# Side-chain swaps in a nanobody against an archaeal DUF424 protein

The target is a DUF424 family protein, or possibly one domain of it, from Candidatus Aenigmatarchaeota archaeon. The site spans several strands, nearby loops and a helix with both hydrophobic and positively charged side chains.

Target sequence: MRAQQPNPSDPKKFWCKVYQTKHEVVAAICDEDVLGRTLEDEKFKLTVNRSFYGGLLIGERVALKIMQKVTIGNLMGEHIVEVALRGGFITRENLIFIDGVPHAQFAKLNQR

Starting nanobody: EVQLVESGGGLVQAGGSLRLSCVASGITISDDVLAWYRQPPGNERDWVATIEGGDVYYADSVKGRFTVSRDNAKNTLYLQMNSLEPEDTATYYCWDLETQIWGQGTLVTVSS

Structure prediction before any mutation:
């Protein structure tokens, strides 16, 4: 028998950390179950670092609100990428895959 | 100026309860994403709970024991801690997502 996935009706959760710089607000957001994984394929080897993504756990509604407010989003994982696609923050052309895990970044044009 | 001031920490016996307060000024807590964190002695600061609007998310280690609430008239965020255990011993901080401001922290010690 294969192991069963968690109950699919449970809300998806995301790790999020927000960075304030002089001119940018950056949100690093990843799927809950992606944090701490080492991802490796022919182009990349990286660990989904707790220091970069591991701030607080949020739901989809908060993730959307954060993406609306920040100027740069760095997104790692199937579920957060899908949220960002639905919200219009990225397009499928923005996606890359690292060890089968989708990754995208968006940047908003800010008026000075 | 934005400030967050935590209070209500102290010594409590295991199985006991304690309510922490975080009084905010310079922001309106009903409009913001706020969080509780804790830092056990000698350890990194860990996320405890997030509140935004009517949504609250909890770390698994505190779910069912801790409750976040707020009083908008007093611009105050609360953390009700029940069934306290010695591993809940930590300095507790509140944090505001929009401003990235931390409070000074309030120490909770749970004795066995």
């Amino acid at each position: 028998m294969r192991a069963q996935q968690p109950n699919p009706s449970d809300p998806k959760k995301f790790w999020c950390k927000v960075y304030q710089t002089k001119h940018e607000v950056v949100a690093a957001i990843c799927d809950e179950d992606v944090l701490g994984r080492t991802l490796e394929d022919e182009k990349f080897k990286l660990t989904v670092n707790r220091s970069f993504y591991g701030g607080l756990l949020i739901g989809e509604r908060v993730a959307l609100k954060i993406m609306q407010k920040v100027t740069i989003g760095n997104l790692m994982g199937e579920h957060i990428v899908e949220v960002a696609l639905r919200g219009g923050f990225i397009t499928r052309e923005n996606l890359i895959f690292i060890d089968g895990v989708p990754h995208a970044q968006f940047a908003k044009l800010n008026q000075r | 100026e934005v400030q967050l001031v935590e209070s209500g920490g102290g010594l409590v016996q295991a199985g006991g309860s304690l309510r922490l307060s975080c009084v905010a000024s310079g922001i309106t807590i009903s409009d913001d994403v706020l969080a509780w964190y804790r830092q056990p002695p000698g350890n990194e600061r860990d996320w405890v709970a997030t509140i935004e609007g009517g949504d609250v998310y909890y770390a698994d280690s505190v779910k069912g024991r801790f409750t976040v609430s707020r009083d908008n008239a007093k611009n105050t965020l609360y953390l009700q801690m029940n069934s306290l255990e010695p591993e809940d011993t930590a300095t507790y901080y509140c944090w505001d997502l929009e401003t990235q401001i931390w409070g000074q922290g309030t120490l909770v010690t749970v004795s066995s």

Numbering is sequential along each chain, not by an antibody scheme, and all swaps are in the nanobody. Every structure and effect here comes from computational prediction rather than measurement. Each variant is built on and compared with the working design, the best so far.

## p.Leu97Tyr

This CDR3 swap makes a far poorer predicted binder. Leu97 lies against the target's Val18 and Ile66, whereas the tyrosine variant cannot be placed reliably. A rigid, polar-tipped ring may fit badly between those aliphatic side chains.

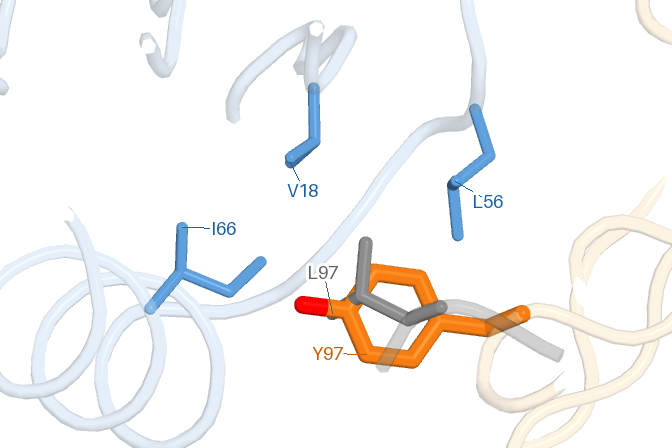
Position 97 is shown with the old leucine in gray, the new tyrosine in orange and target Val18, Leu56 and Ile66 in blue. These views use one predicted model apiece and draw its polar contacts as dashes; the text counts only contacts that most of the models share.

## p.Tyr57His

With histidine at this CDR2 position, predicted affinity decreases sharply. Tyr57 covers target Ile58 and Gly59, and without it the binding mode is uncertain. The smaller, more polar ring may be an inadequate substitute.

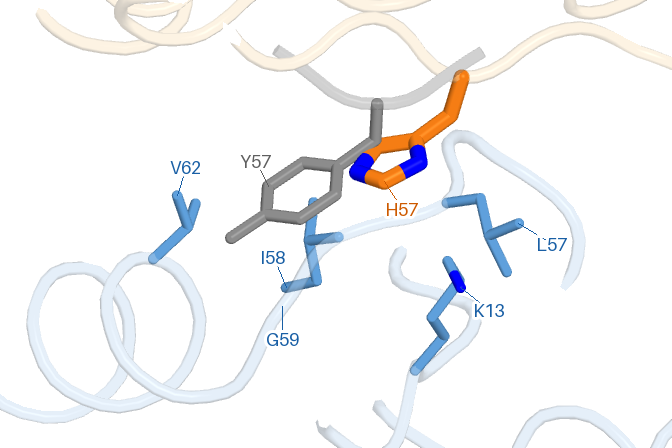
The p.Tyr57His swap is shown with target Lys13, Leu57, Ile58, Gly59 and Val62.

## p.Val33Thr and p.Glu98Asp

The pair ranks higher and becomes the working design. In CDR1, Thr33 only grazes target Val62, which valine contacted more fully. In CDR3, the shorter Asp98 keeps the salt bridge to target Lys69 but gives up the packing against it. Nanobody Glu52 gains contact with target Ile58, while several contacts elsewhere disappear. Neither swap can be credited alone.

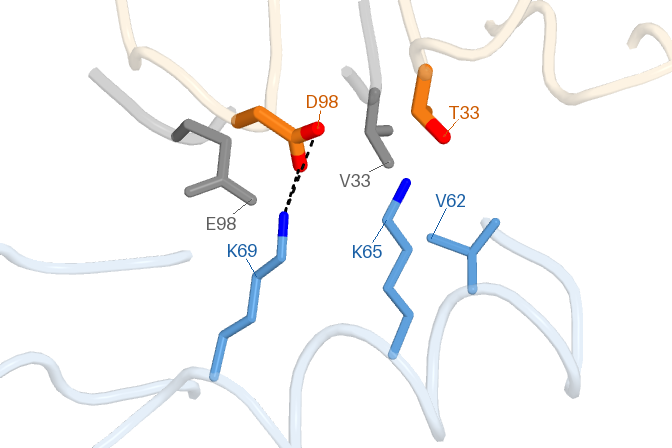
The p.Val33Thr and p.Glu98Asp swaps appear with target Val62, Lys65 and Lys69.

## p.Tyr57Phe and p.Asp98His

This variant ranks far lower. Tyr57 rests against target Lys13, Leu57 and Ile58, and Asp98 pairs with target Lys69. Removing both the hydroxyl and the negative charge leaves no dependable model of the complex, and either loss could be responsible.

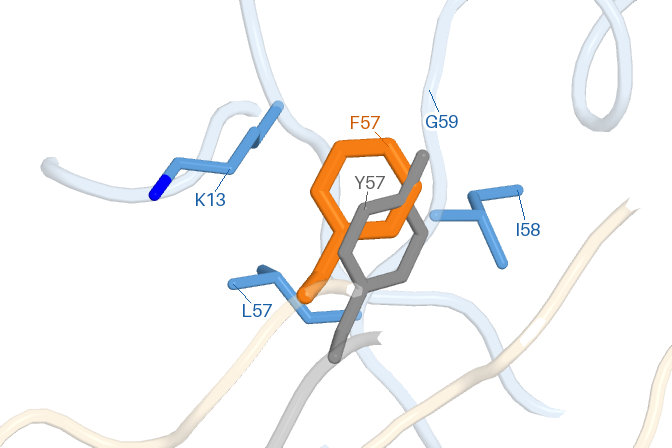
The p.Tyr57Phe swap is shown beside target Lys13, Leu57, Ile58 and Gly59.

## p.Tyr57Trp

Tryptophan gives a much poorer predicted binder. Tyrosine's fit against target Lys13, Leu57 and Ile58 gives way to an uncertain pose. Since smaller and larger rings both fare badly, the position probably needs tyrosine's particular shape or hydroxyl.

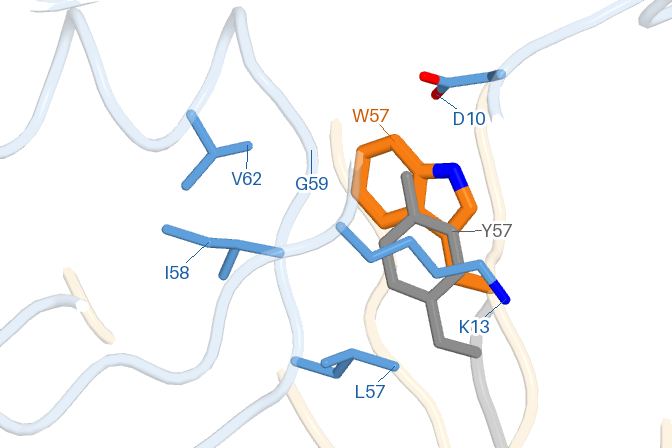
The p.Tyr57Trp swap appears among target Asp10, Lys13, Leu57, Ile58, Gly59 and Val62.

## p.Gln100Asn

Predicted affinity decreases with this CDR3 swap. Gln100 reaches target Val18, but asparagine, one methylene shorter, makes no consistent contact. Nanobody Trp95 also loses target Leu56, despite some gains along the helix. Reach seems to matter here.

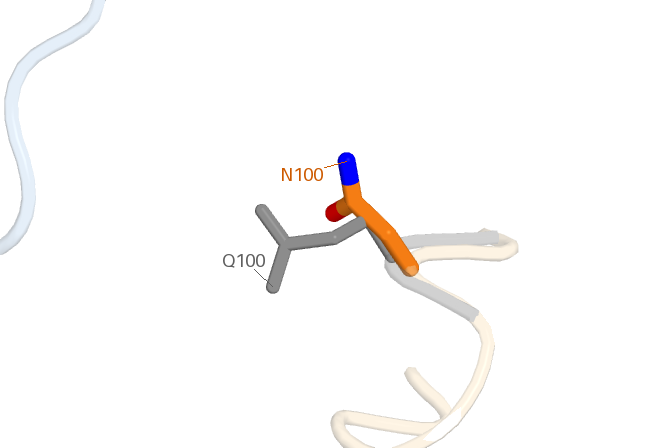
The p.Gln100Asn swap is shown with the old binder laid onto the new pose and no target residue close enough to draw.

## p.Glu52Val and p.Trp95Tyr

Together these rank much lower. Glu52 in CDR2 touches target Ile58 and Val62 and hydrogen-bonds to the Gly59 backbone, while Trp95 in CDR3 covers target Leu56. The variant has no trustworthy pose. Valine's side chain cannot hydrogen-bond and tyrosine offers less surface, so either could be the cause.

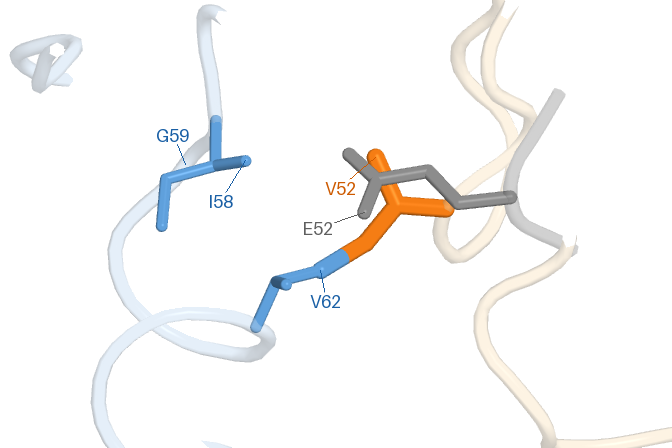
The p.Glu52Val swap is shown near target Ile58, Gly59 and Val62.

## p.Asp31Asn

This CDR1 variant is a poorer predicted binder. Neither residue contacts the target consistently, so direct contacts do not explain it. Losing a negative charge near a lysine-rich helix is one possibility.

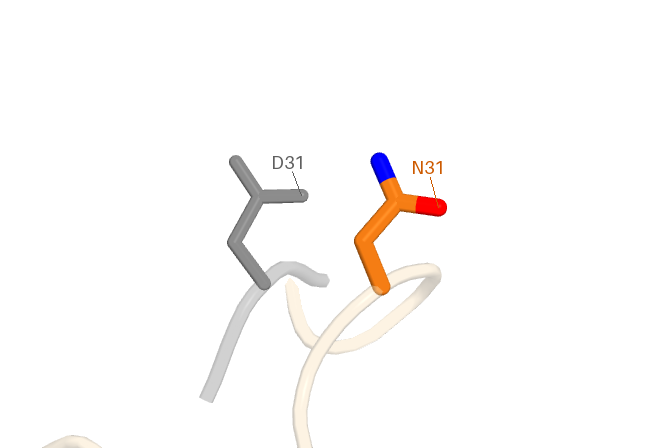
The p.Asp31Asn swap is shown with no target residue close enough to draw.

## p.Thr50Val and p.Glu52Leu

Predicted affinity decreases steeply with these CDR2 swaps. Thr50 touches target Leu56 and hydrogen-bonds to the Leu57 backbone, as Glu52 does to the Gly59 backbone. Neither replacement side chain can make such a bond, which may be why the variant's placement is unreliable.

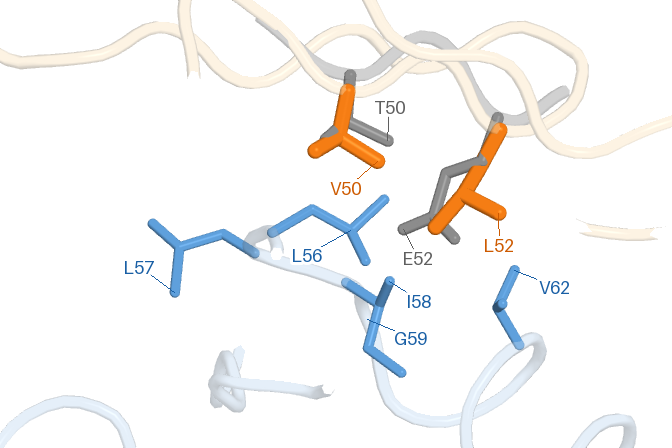
The p.Thr50Val and p.Glu52Leu variant is laid onto the earlier pose, with target Leu56, Leu57, Ile58, Gly59 and Val62.

## p.Thr33Ile

The ranking is essentially unchanged, so Thr33 stays. Where threonine skims target Val62, isoleucine nestles against Val62 and Ile66. Meanwhile, nanobody Glu52 trades its contacts with target Ile58 and Gly59 for salt bridges to Arg61 and Lys65. The gains and losses may cancel.

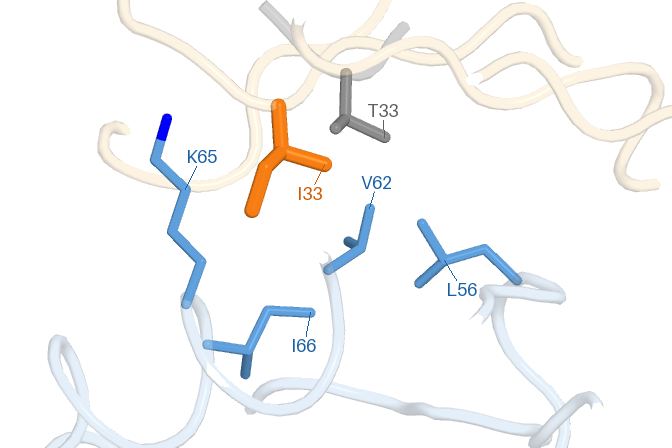
The p.Thr33Ile swap appears with target Leu56, Val62, Lys65 and Ile66.

## p.Gln100Phe

Phenylalanine makes a better predicted binder and is carried forward. Glutamine touches only target Val18, while the ring spreads over Val18, Gln20, Val25 and Lys69. Burying this largely nonpolar surface apparently outweighs the lost salt bridge between nanobody Asp98 and target Lys69.

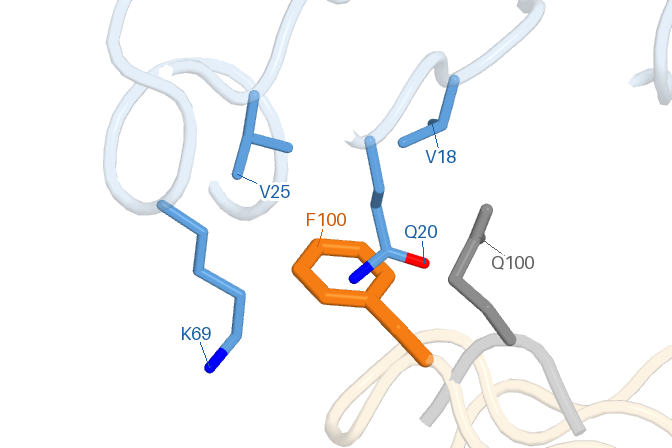
The p.Gln100Phe swap is shown with target Val18, Gln20, Val25 and Lys69.

## p.Thr33Ile and p.Phe100Tyr

This combination ranks far lower. Ile33 adds target Lys65 to its Val62 contact, and Tyr100 keeps target Val18, Gln20 and Val25 but loses Lys69. Nanobody Thr50 and Glu52 both lose their hydrogen bonds to the target backbone. Isoleucine was neutral earlier, which casts suspicion on tyrosine's hydroxyl, though that swap is not tested alone.

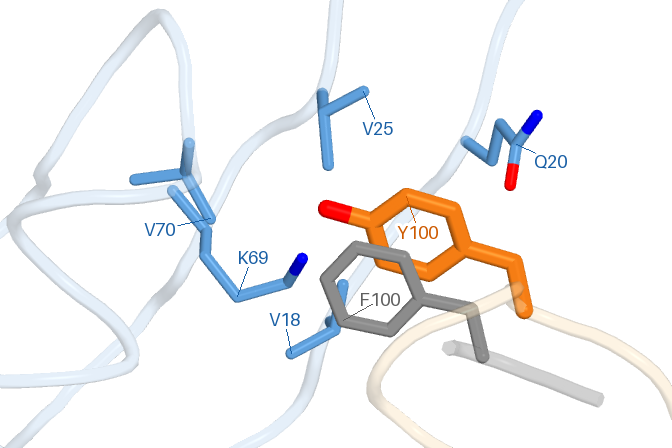
The p.Phe100Tyr swap appears with target Val18, Gln20, Val25, Lys69 and Val70.

## p.Glu52Asp

Predicted affinity increases, and Asp52 joins the working design. The shorter acid gives up target Ile58 and the Gly59 hydrogen bond, keeps Val62 and forms a salt bridge with Arg61. It plausibly holds the charge in a better position, with less flexibility to lose on binding.

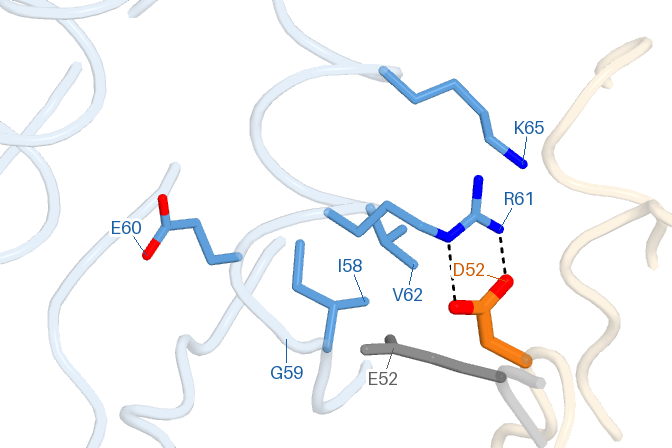
The p.Glu52Asp swap is shown with target Ile58, Gly59, Glu60, Arg61, Val62 and Lys65.

## p.Thr50Arg

The arginine variant is a far poorer predicted binder. Threonine's hydrogen bond to the target's Leu57 backbone gives way to an unresolved binding mode. A long, charged side chain is probably hard to accommodate so close to the strand.

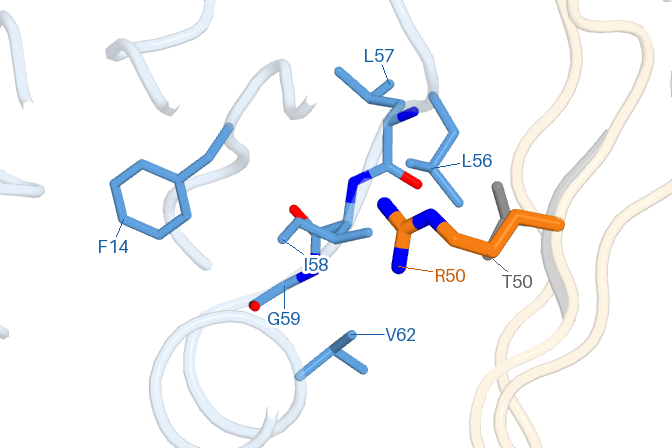
The p.Thr50Arg variant is laid onto the earlier pose, with target Phe14, Leu56, Leu57, Ile58, Gly59 and Val62.

## p.Thr50Phe and p.Leu97Met

These swaps rank much lower, and the pose shifts. Phe50 exchanges the hydrogen bond to target Leu57 for contact with Leu56, Val62 and Ile66. Met97 keeps target Ile66 but trades Val62 for Lys69, and framework Trp47 loses target Trp15 and Leu57. The blame cannot be divided, although every replacement tried at position 50 removes threonine's hydroxyl.

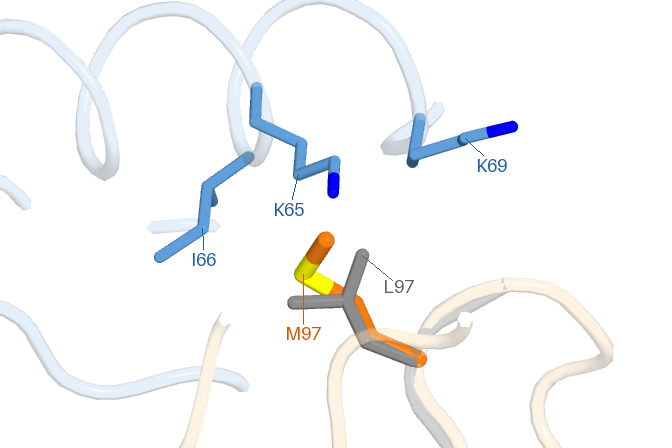
The p.Leu97Met swap is shown with the old binder laid onto the new pose, beside target Lys65, Ile66 and Lys69.

## p.Asp32Asn and p.Gly54Ser

The result is a better predicted binder, and both swaps are kept. Position 32 in CDR1 just brushes target Lys65 before and after, and position 54 in CDR2 has no lasting contact either way. The contacts leave this gain unexplained.

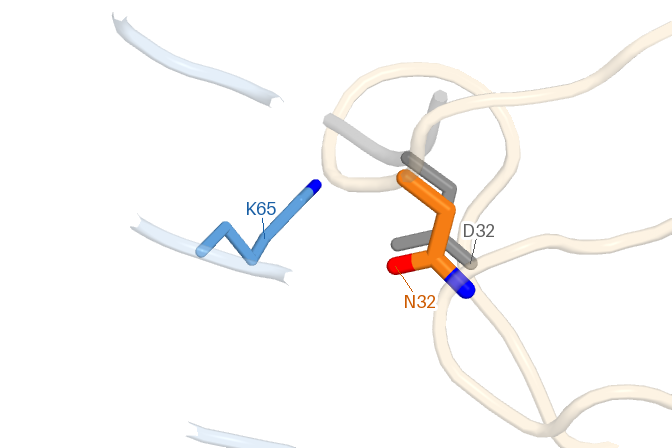
The p.Asp32Asn swap appears next to target Lys65.

## p.Ala35Pro

Predicted affinity decreases greatly with this CDR1 swap. Proline presses against target Leu56, which alanine hardly reaches. However, nanobody Thr50 loses its hydrogen bond to target Leu57, Trp95 loses target Leu56, and Leu97 loses target Val62. Proline's constrained backbone may disturb these neighbors.

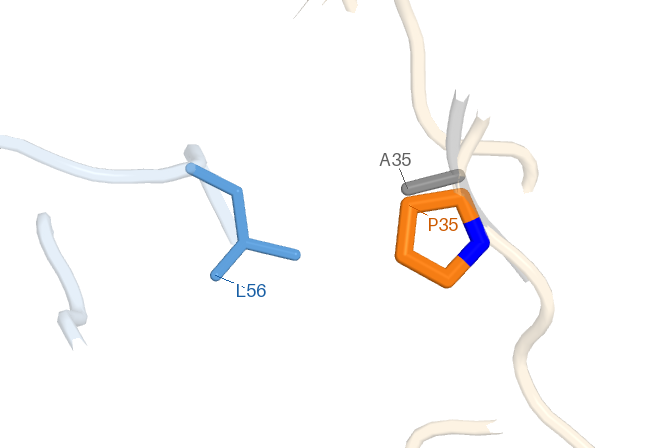
The p.Ala35Pro swap is shown beside target Leu56.

## p.Leu97Phe and p.Phe100Gln

The variant ranks far lower. Phe97 keeps target Ile66 but trades Val62 for Val18, while Gln100 abandons target Val18, Gln20 and Val25. Nanobody Asp98 also loses its packing against target Lys65 and Lys69. Undoing the earlier gain at position 100 probably contributes, so the cost of Phe97 is unclear.

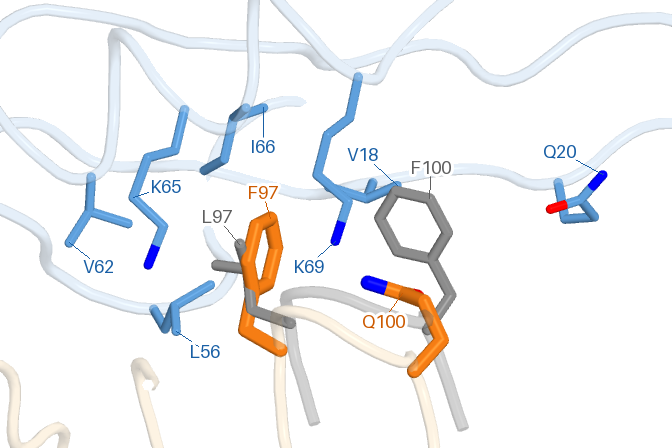
The p.Leu97Phe and p.Phe100Gln swaps appear with target Val18, Gln20, Leu56, Val62, Lys65, Ile66 and Lys69.

## p.Gly53Asn and p.Leu97Gln

This pair gives a much poorer predicted binder. Asn53 in CDR2 adds only a glancing contact with target Arg61, and Gln97 keeps target Ile66 but loses Val62. An amide may suit this hydrophobic patch poorly, though losing glycine's flexibility could also matter.

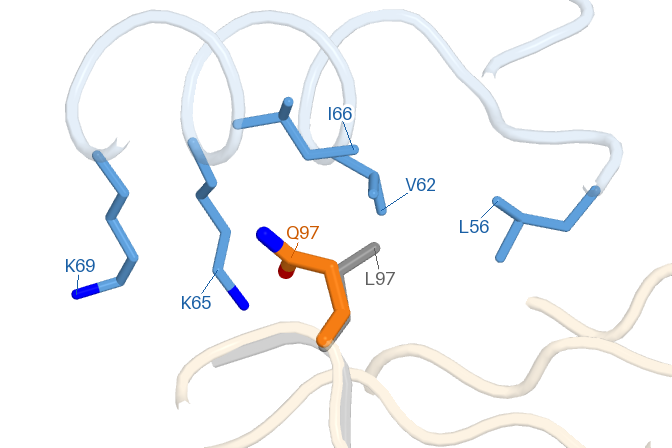
The p.Leu97Gln swap is shown with target Leu56, Val62, Lys65, Ile66 and Lys69.

## The final design and what the target wants

The best design carries p.Asp32Asn, p.Val33Thr, p.Glu52Asp, p.Gly54Ser, p.Glu98Asp and p.Gln100Phe. It ranks far higher than the start, with a confidently predicted interface.

Final nanobody: EVQLVESGGGLVQAGGSLRLSCVASGITISDNTLAWYRQPPGNERDWVATIDGSDVYYADSVKGRFTVSRDNAKNTLYLQMNSLEPEDTATYYCWDLDTFIWGQGTLVTVSS

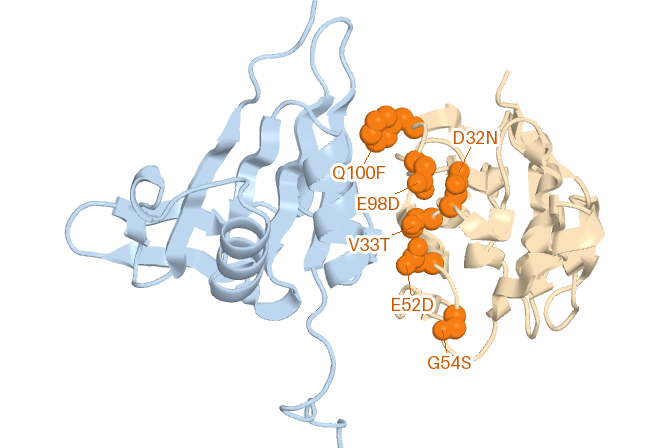
The final complex shows the target in pale blue, the nanobody in pale orange and the changed side chains as orange spheres.

The predictions favor a closely fitted hydrophobic center. Nanobody Trp47 and Trp95 cover target Leu56 and its neighbors, Leu97 meets target Val62 and Ile66, and Phe100 lies over target Val18, Gln20 and Val25. Along the target's Leu57 strand, they favor small, hydrogen-bonding Thr50 and the ring of Tyr57.

Facing the basic helix, the models favor short acids: Asp52 pairs with target Arg61, and Asp98 now pairs with target Lys65. Position 33 is more tolerant, with its threonine touching target Val62 and hydrogen-bonding to Lys65.

The predictions argue against other rings at 57, arginine at 50, tyrosine at 97, proline at 35 and asparagine at 31 or 100. Paired swaps suggest, less firmly, avoiding nonpolar residues at 50 and 52, tyrosine at 100 and other replacements for Leu97. Extra contact is not enough, especially when it comes at the cost of Thr50's hydrogen bond to the target backbone.